# Substitutions in a minibinder against a thiaminase-2/PQQC domain-containing protein

The target was a thiaminase-2/PQQC domain-containing protein from *Phaeodactylum tricornutum*.

Target sequence: MSIITGTRFTEKLKASSGEQWNRVVTHRFTKELAAGTIDREVLKKYLVQDHRFLDDFVVLLASIVANARSLSDRIPACQFLALITAKENTYFERCFESMNCSSEERKTIPDAACTTGFCNLMRQVAQNGTLGEMLSVIVVCEWTYMSWADLVKDVTVREDFTTYEWVDLHSGPEFEGVVSEYD

Starting binder sequence: MSGGEIRRHLLDRALSEVAPAVLAEEDGDEDDDLSEETKARRRRAAREAFTLLAIGPPPMFYDEDLV

Here is the predicted structure of the unmutated complex.
């Protein structure tokens, strides 16, 4: 059901956007991240921008939880909230520590136009949108990131955690099978 | 559940809610439960999100053709 539906959704998005989809999911950023060759300043600026998204993303997910119609519909959003406020947020903090990027330095980096636009979109749909609009934003964000991460996961160099963990956080089940449990 | 399983679970649930609006418009199917206004609002939110991703942080740091 969902895989077939996701494929049709992606194909329709490509048809309406032309080459933009391919630009996004095969962008040189994803290749340089996977190869471990990405410029450290580029990565730092990217992470600062994406970390700013995270706060509004949490608010959007909370609104989804509130507007869902049943516990079974709320559970996926609650589980995702736990993931992004723990493992994903900790990844950002570990990256900034590794880069010696203080909170004061992070404040000096201006918002990108896309950061401002995305934050405004998320706030608007969280406050004034329907559940379907909120989920539309989530689908686009998560489907796009999963698509590029899946394309590069098998060739990702595993030397610098700041690069490979970002791929791992957005890619499919193979990464999950590597993490062992302590019994 | 693993992080990848959690992320996929949310995406699958979100797609089942959102995709009918996108797929139904192209099919022109009258049997669809959703109003045309509801479908249009979902499509607009999806297109705006995608437009922002297409000009998002990676392109801005490498390409000068952003608008």
């Amino acid at each position: 059901m969902s895989i077939i539906t996701g494929t049709r959704f992606t194909e329709k998005l490509k048809a309406s956007s032309g080459e933009q989809w391919n630009r996004v999911v095969t962008h040189r950023f994803t290749k340089e991240l996977a190869a471990g060759t990405i410029d450290r300043e580029v990565l730092k600026k990217y992470l600062v921008q994406d970390h700013r998204f995270l706060d509004d993303f949490v608010v959007l997910l909370a609104s989804i939880v509130a507007n869902a119609r049943s516990l079974s519909d709320r559970i996926p959003a609650c589980q995702f909230l736990a993931l992004i406020t723990a493992k994903e947020n900790t990844y950002f903090e570990r990256c900034f520590e590794s880069m010696n990027c203080s909170s004061e330095e992070r404040k000096t980096i201006p918002d990108a136009a896309c950061t401002t636009g995305f934050c405004n979109l998320m706030r608007q749909v969280a406050q004034n949108g329907t559940l379907g609009e909120m989920l539309s934003v989530i689908v686009v964000c998560e489907w796009t990131y999963m698509s590029w991460a899946d394309l590069v996961k098998d060739v990702t160099v595993r030397e610098d955690f700041t690069t490979y963990e970002w791929v791992d956080l957005h890619s499919g089940p193979e990464f999950e099978g590597v993490v062992s449990e302590y019994d | 559940m693993s992080g990848g399983e959690i992320r996929r679970h949310l995406l699958d649930r979100a797609l089942s809610e959102v995709a009918p609006a996108v797929l139904a418009e192209e099919d022109g199917d009258e049997d669809d439960d959703l109003s045309e206004e509801t479908k249009a609002r979902r499509r607009r939110a999806a297109r705006e999100a995608f437009t922002l991703l297409a000009i998002g942080p990676p392109p801005m740091f490498y390409d000068e053709d952003l608008v």

All structures and outcomes below are computed predictions, and none was tested experimentally.

## Step 1

Binder Arg41, salt-bridged to target Glu133, was changed to Leu, and Ala54, against target Gln20, to Ile. With both in place, the binder was predicted to roughly match the starting design, which remained the current lead. The pose shifted and both new side chains only grazed the target, suggesting that the bridge was dispensable.

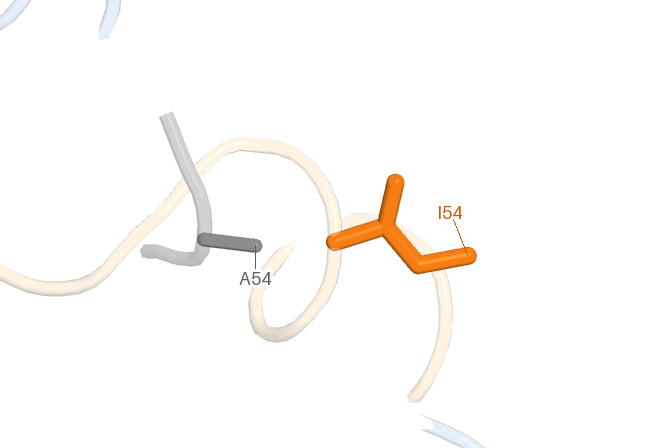
Ala54 to Ile, with the old side chain gray and the new orange; target residues, blue in these close-ups, are too distant to appear. Throughout, dashed lines are the polar contacts of just the one model drawn; the text counts only contacts that most of the models share.

## Step 2

Binder Asp12 (against target Ser2) became Arg, Arg41 (bridging target Glu133) became Glu, and Tyr62 (hydrogen-bonded to target Glu32) became Phe. Introducing these left predicted affinity about unchanged, and they were dropped. In a shifted pose, Arg12 paired with target Glu181, perhaps offsetting the loss of steady contact at positions 41 and 62.

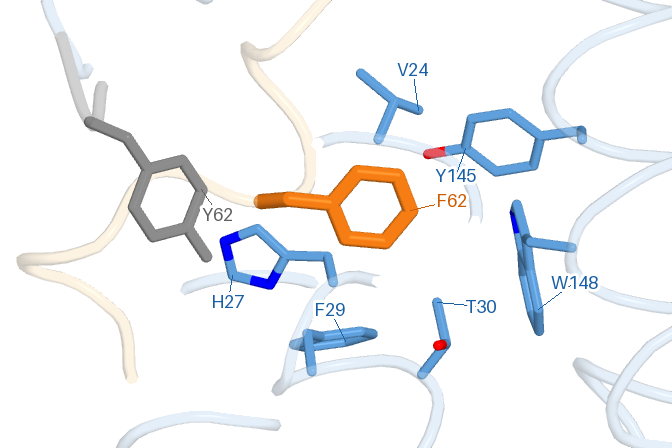
Tyr62 to Phe, overlaid on the new pose, with target Val24, His27, Phe29 and Tyr145.

## Step 3

Binder Glu48, against target Leu121, became Thr, and Met60, against target Ala112, became Phe. The pair was a predicted improvement for binding and gave the new lead. The binder repositioned, with Thr48 hydrogen-bonding to target Glu133 and Phe60 meeting target Asp50, Phe53 and Tyr145. Either the polar contact or the aromatic packing could have contributed.

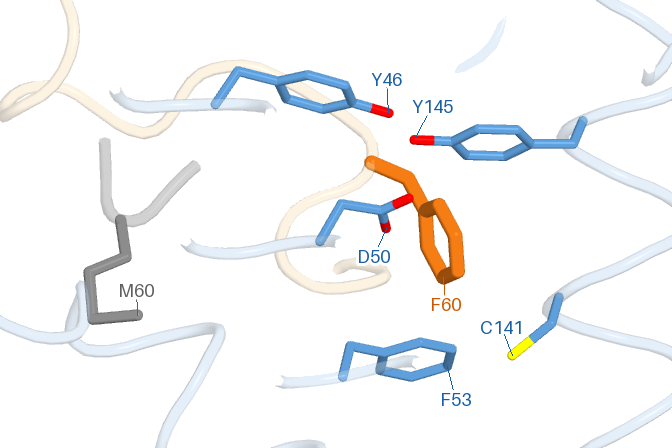
Met60 to Phe, overlaid on the new pose, with target Asp50, Phe53 and Tyr145.

## Step 4

Binder Phe60, against target Asp50, Phe53 and Tyr145, became Tyr. The variant matched the current lead in modelled binding and was not kept. Tyr60 lay against target Val24 and His27 instead, suggesting that a ring here had alternative resting places.

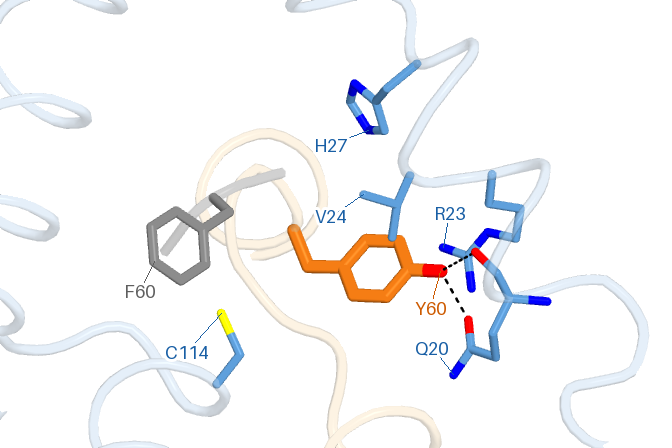
Phe60 to Tyr, overlaid on the new pose, with target Val24 and His27.

## Step 5

Binder Leu15 (against target Phe9 and Val139) became Val, and Leu52 (against target Phe118, Leu121, Val137 and Val140) became Glu. Computed affinity stayed about the same, so the lead stood. Both residues kept their partners; the methylenes of Glu52 may have partly replaced leucine on this nonpolar surface.

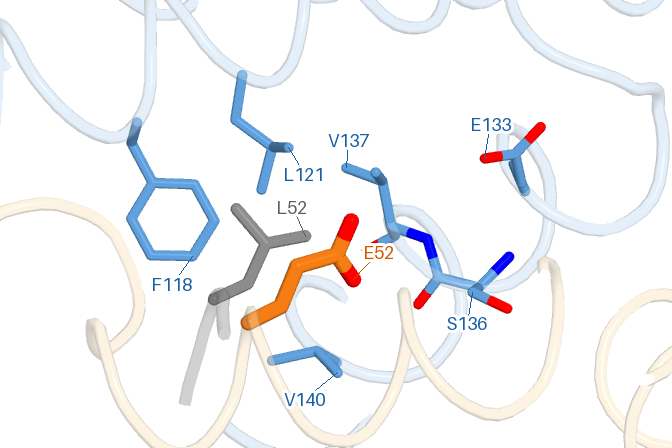
Leu52 to Glu, with target Phe118, Leu121, Val137 and Val140.

## Step 6

Binder Thr48, hydrogen-bonded to target Glu133 and touching Ser136, became Asp. This was a predicted setback for binding and was discarded. Asp48 lost both partners and touched target Leu121, as Glu48 had. A neutral hydroxyl probably suited the acidic Glu133 better than either carboxylate.

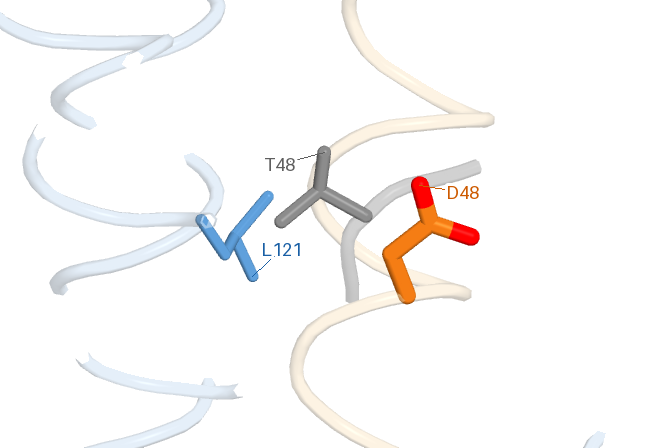
Thr48 to Asp, overlaid on the new pose, with target Leu121.

## Step 7

Binder Leu15 (against target Phe9 and Val139) and Leu23 (against target Phe9 and Lys12) both became Lys. The variant was predicted to perform like the current lead, which was retained. Lys15 reached target Trp143 while Lys23 disengaged, suggesting that neither leucine was essential.

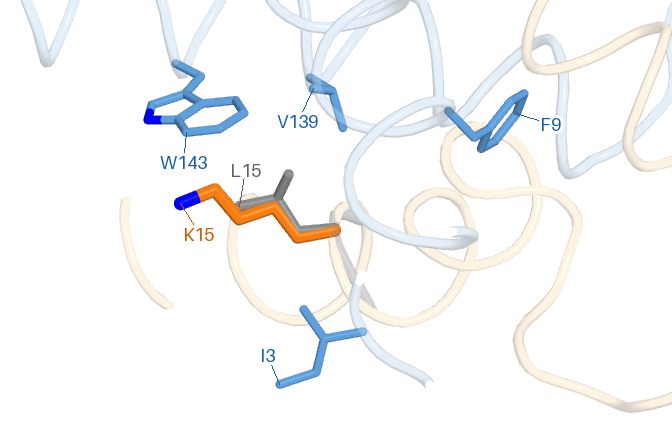
Leu15 to Lys, with target Phe9, Val139 and Trp143.

## Step 8

Binder Arg44, salt-bridged to target Glu133, became Ala, and Tyr62, hydrogen-bonded to target Glu32, became Phe. Introducing both increased predicted affinity, and they were carried forward. Ala44 still touched Glu133, and Phe62, unlike in step 2, stayed against target His27, Arg28, Phe29, Ile38 and Val42. Ring packing apparently mattered more than the hydroxyl, although the gain could not be assigned to either substitution.

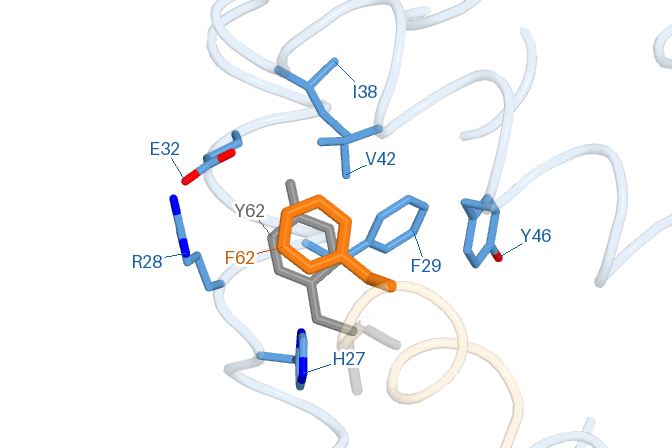
Tyr62 to Phe, with target His27, Arg28, Phe29, Glu32, Ile38 and Val42.

## Step 9

Binder Glu26 (salt-bridged to target Lys12) became Leu, Pro59 (against target His27 and Tyr145) became Val, and Glu64 (without a steady partner) became Asp. The set improved modelled binding and became the lead. Leu26 lay against target Lys12 and Ser16, and Asp64 paired with target Arg28. Val59 added target Phe29 and a backbone hydrogen bond to Tyr145, possibly enabled by the amide hydrogen that proline lacks.

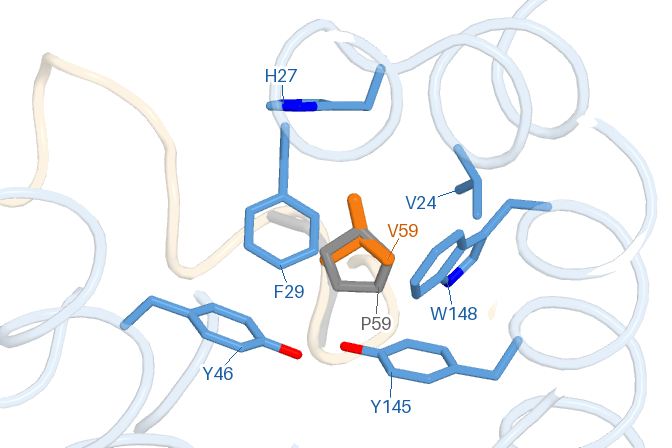
Pro59 to Val, with target His27, Phe29 and Tyr145.

## Step 10

Binder Ala44 (against target Glu133) became Met, Leu52 (on the target's Phe118 patch) became Gln, and Phe61 (against target Tyr46, Gln49, Asp50, Phe53, Cys114 and Thr115) became His. The variant was predicted to fall far below the current lead and was rejected. Met44 and Gln52 kept their partners, whereas His61 retained only Cys114. Since position 52 had tolerated Glu, the smaller, more polar ring was the likeliest cause.

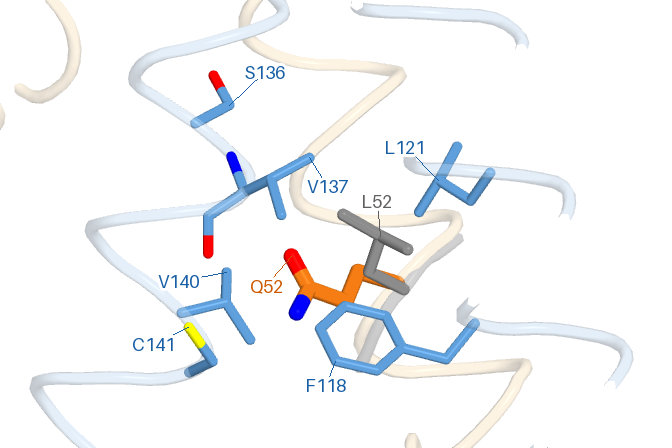
Leu52 to Gln, with target Phe118, Leu121, Val137 and Val140.

## Step 11

Binder Arg13 (salt-bridged to target Asp73) became Tyr, Ile55 (against target Cys114, Gly117 and Phe118) became Ala, and Phe62 (on the target's His27–Val42 surface) became Met. Introducing these decreased predicted affinity, and none was kept. Tyr13 touched Asp73 without the charge pairing, Ala55 left its patch, and Met62 had no steady partner. Any of these losses could have been responsible.

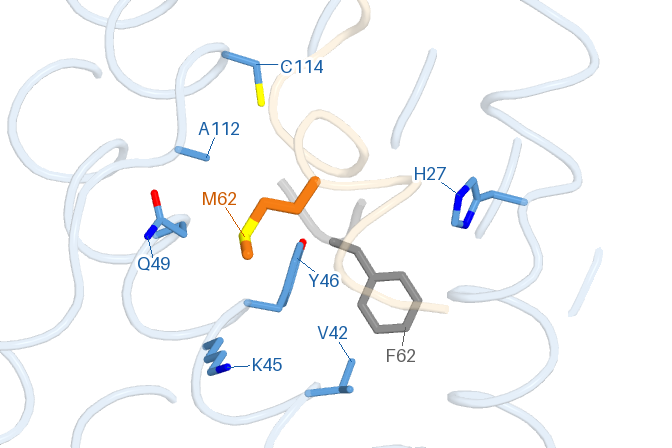
Phe62 to Met, with target His27, Val42 and Tyr46.

## Step 12

Binder Leu53 (against target Leu13, Ser17 and Gln20) became Lys, Phe62 (seated as before) became Met, and Leu66 (grazing target Gln49) became Ile. Together they were a large predicted setback and were discarded. The pose shifted: Lys53 disengaged, Met62 touched only target Val24 and His27, and Ile66 brushed target Val42. Lost hydrophobic packing plausibly contributed.

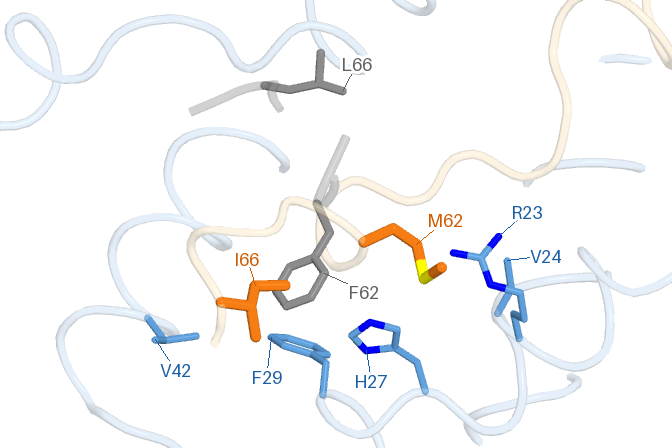
Phe62 to Met and Leu66 to Ile, overlaid on the new pose, with target Val24, His27 and Val42.

## Step 13

Binder Leu10 (against target Pro76, Ala77, Phe80 and Ile138) became Phe, and Phe61 (against target Tyr46, Phe53 and nearby residues) became Val. The variant greatly underperformed the current lead in predicted binding and was dropped. Phe10 added target Leu61, while Val61 lost target Asp50, Phe53 and Thr115. As in step 10, position 61 seemed underfilled, although crowding by Phe10 remained possible.

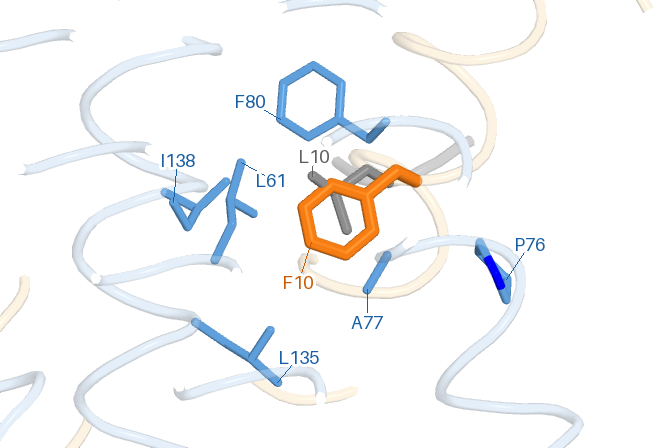
Leu10 to Phe, with target Leu61, Pro76, Ala77, Phe80 and Ile138.

## Step 14

Binder Ala19, against target Phe9, became Asp. Predicted affinity fell sharply, and Ala was retained. Asp19 made no steady contact, probably because a carboxylate is costly to strip of water against an aromatic ring.

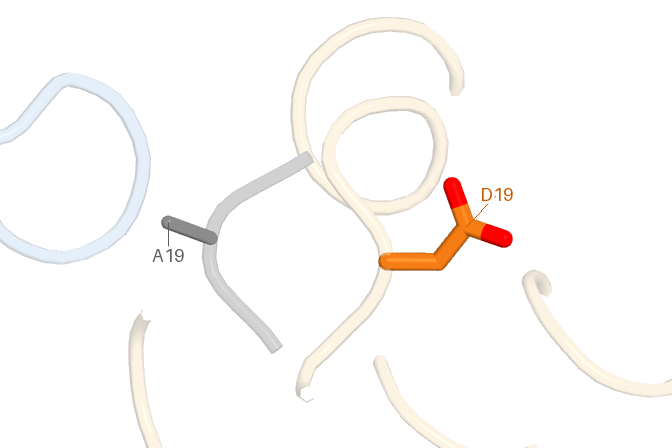
Ala19 to Asp, overlaid on the new pose, with no target residue close enough to be drawn.

## Step 15

Binder Ala49, which only brushed target Ser136 and Val140, became Phe. This was a predicted improvement and gave the new lead. The ring settled against target Val139 and Val140, likely filling nonpolar space that alanine had left empty.

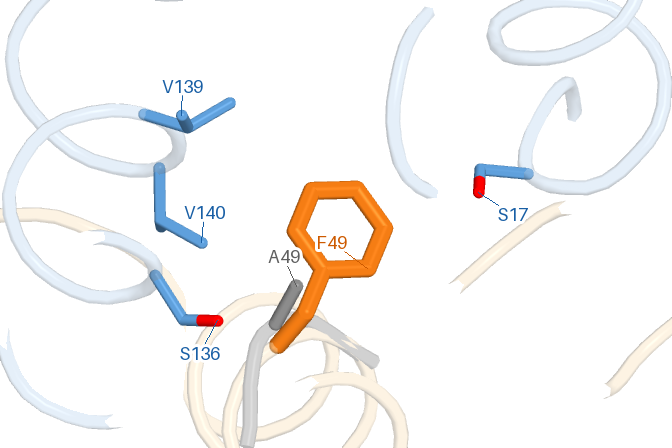
Ala49 to Phe, with target Ser136, Val139 and Val140.

## Step 16

Binder Leu26 (against target Ser16) became Ala, and Ala44 (against target Glu133) became Ile. The variant was predicted to underperform the current lead and was not kept. Ala26 only grazed Ser16, Ile44 found no new partner, and binder Asp27 lost its salt bridge to target Lys12. Loosening around position 26 may have been responsible.

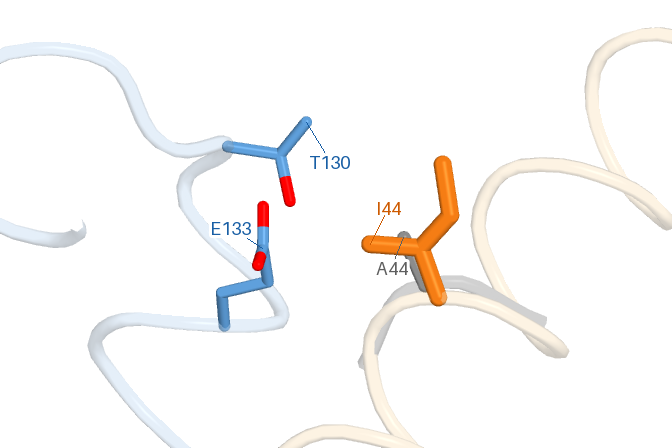
Ala44 to Ile, with target Thr130 and Glu133.

## Step 17

Binder Glu5 (without a steady partner) became Asp, His9 (against target Pro76) became Arg, and Arg41 (grazing target Thr130) became Glu. Introducing these increased predicted affinity, and all were carried forward. Arg9 kept Pro76 and hydrogen-bonded to target Gln79, while Asp5 and Glu41 made no steady contact. That bond was a plausible, though unisolated, source of the gain.

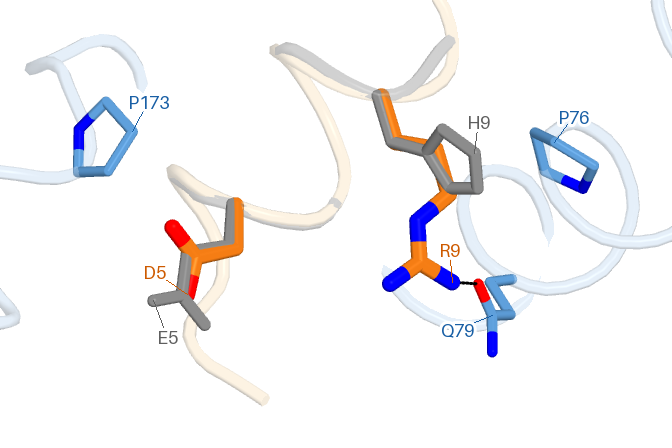
His9 to Arg and Glu5 to Asp, with target Pro76, Gln79 and Pro173.

## Step 18

Binder Glu17, salt-bridged to target Arg69 and touching Leu135, became Asp. This was a large predicted setback and was rejected. Asp17 lost the bridge and only brushed Leu135, suggesting that the charge needed glutamate's extra reach.

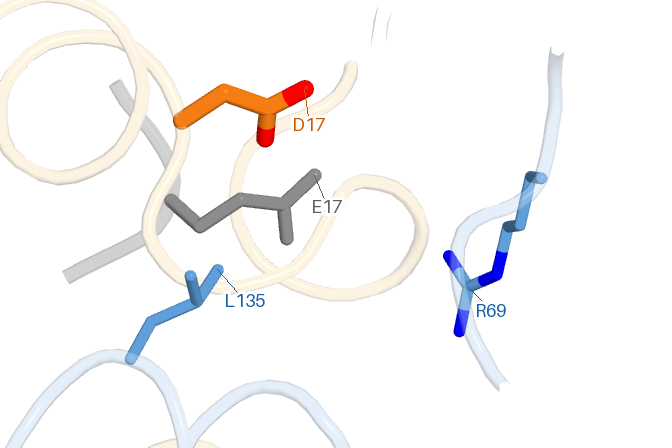
Glu17 to Asp, with target Arg69 and Leu135.

## Final design and target preferences

The best design was that of step 17, predicted to bind far better than the starting design, with a confidently modelled interface.

Final binder sequence: MSGGDIRRRLLDRALSEVAPAVLAELDGDEDDDLSEETKAERRAAARTFFTLLAIGPPVFFFDDDLV

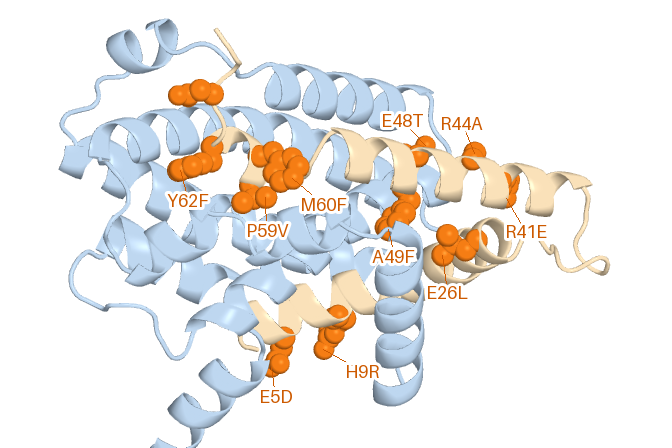
The final complex, with the target pale blue, the binder pale orange and side chains differing from the start as orange spheres.

On the binder's first helix, the predictions favored small, nonpolar Ala19 against target Phe9 and the full length of Glu17 toward target Arg69. Arg9 near target Gln79 and Leu26 near target Ser16 had support only from combined substitutions. On the second helix, they favored a hydroxyl at position 48 for target Glu133 and a large hydrophobic residue at 49 for target Val139 and Val140.

The binder's C-terminal segment appeared to need nonpolar bulk, with Val59 against target Phe29 and Tyr145, Phe61 against target Tyr46 and Phe53, and Phe62 against target His27, Phe29 and Val42. Binder position 60 accepted Phe or Tyr, and positions 15, 23, 41 and 52 seemed comparatively tolerant.

The clearest substitutions to avoid were Asp at binder positions 17, 19 and 48. Replacing Phe61, Phe62, Leu53 or Ile55 also accompanied weaker predicted binding, although always alongside other changes.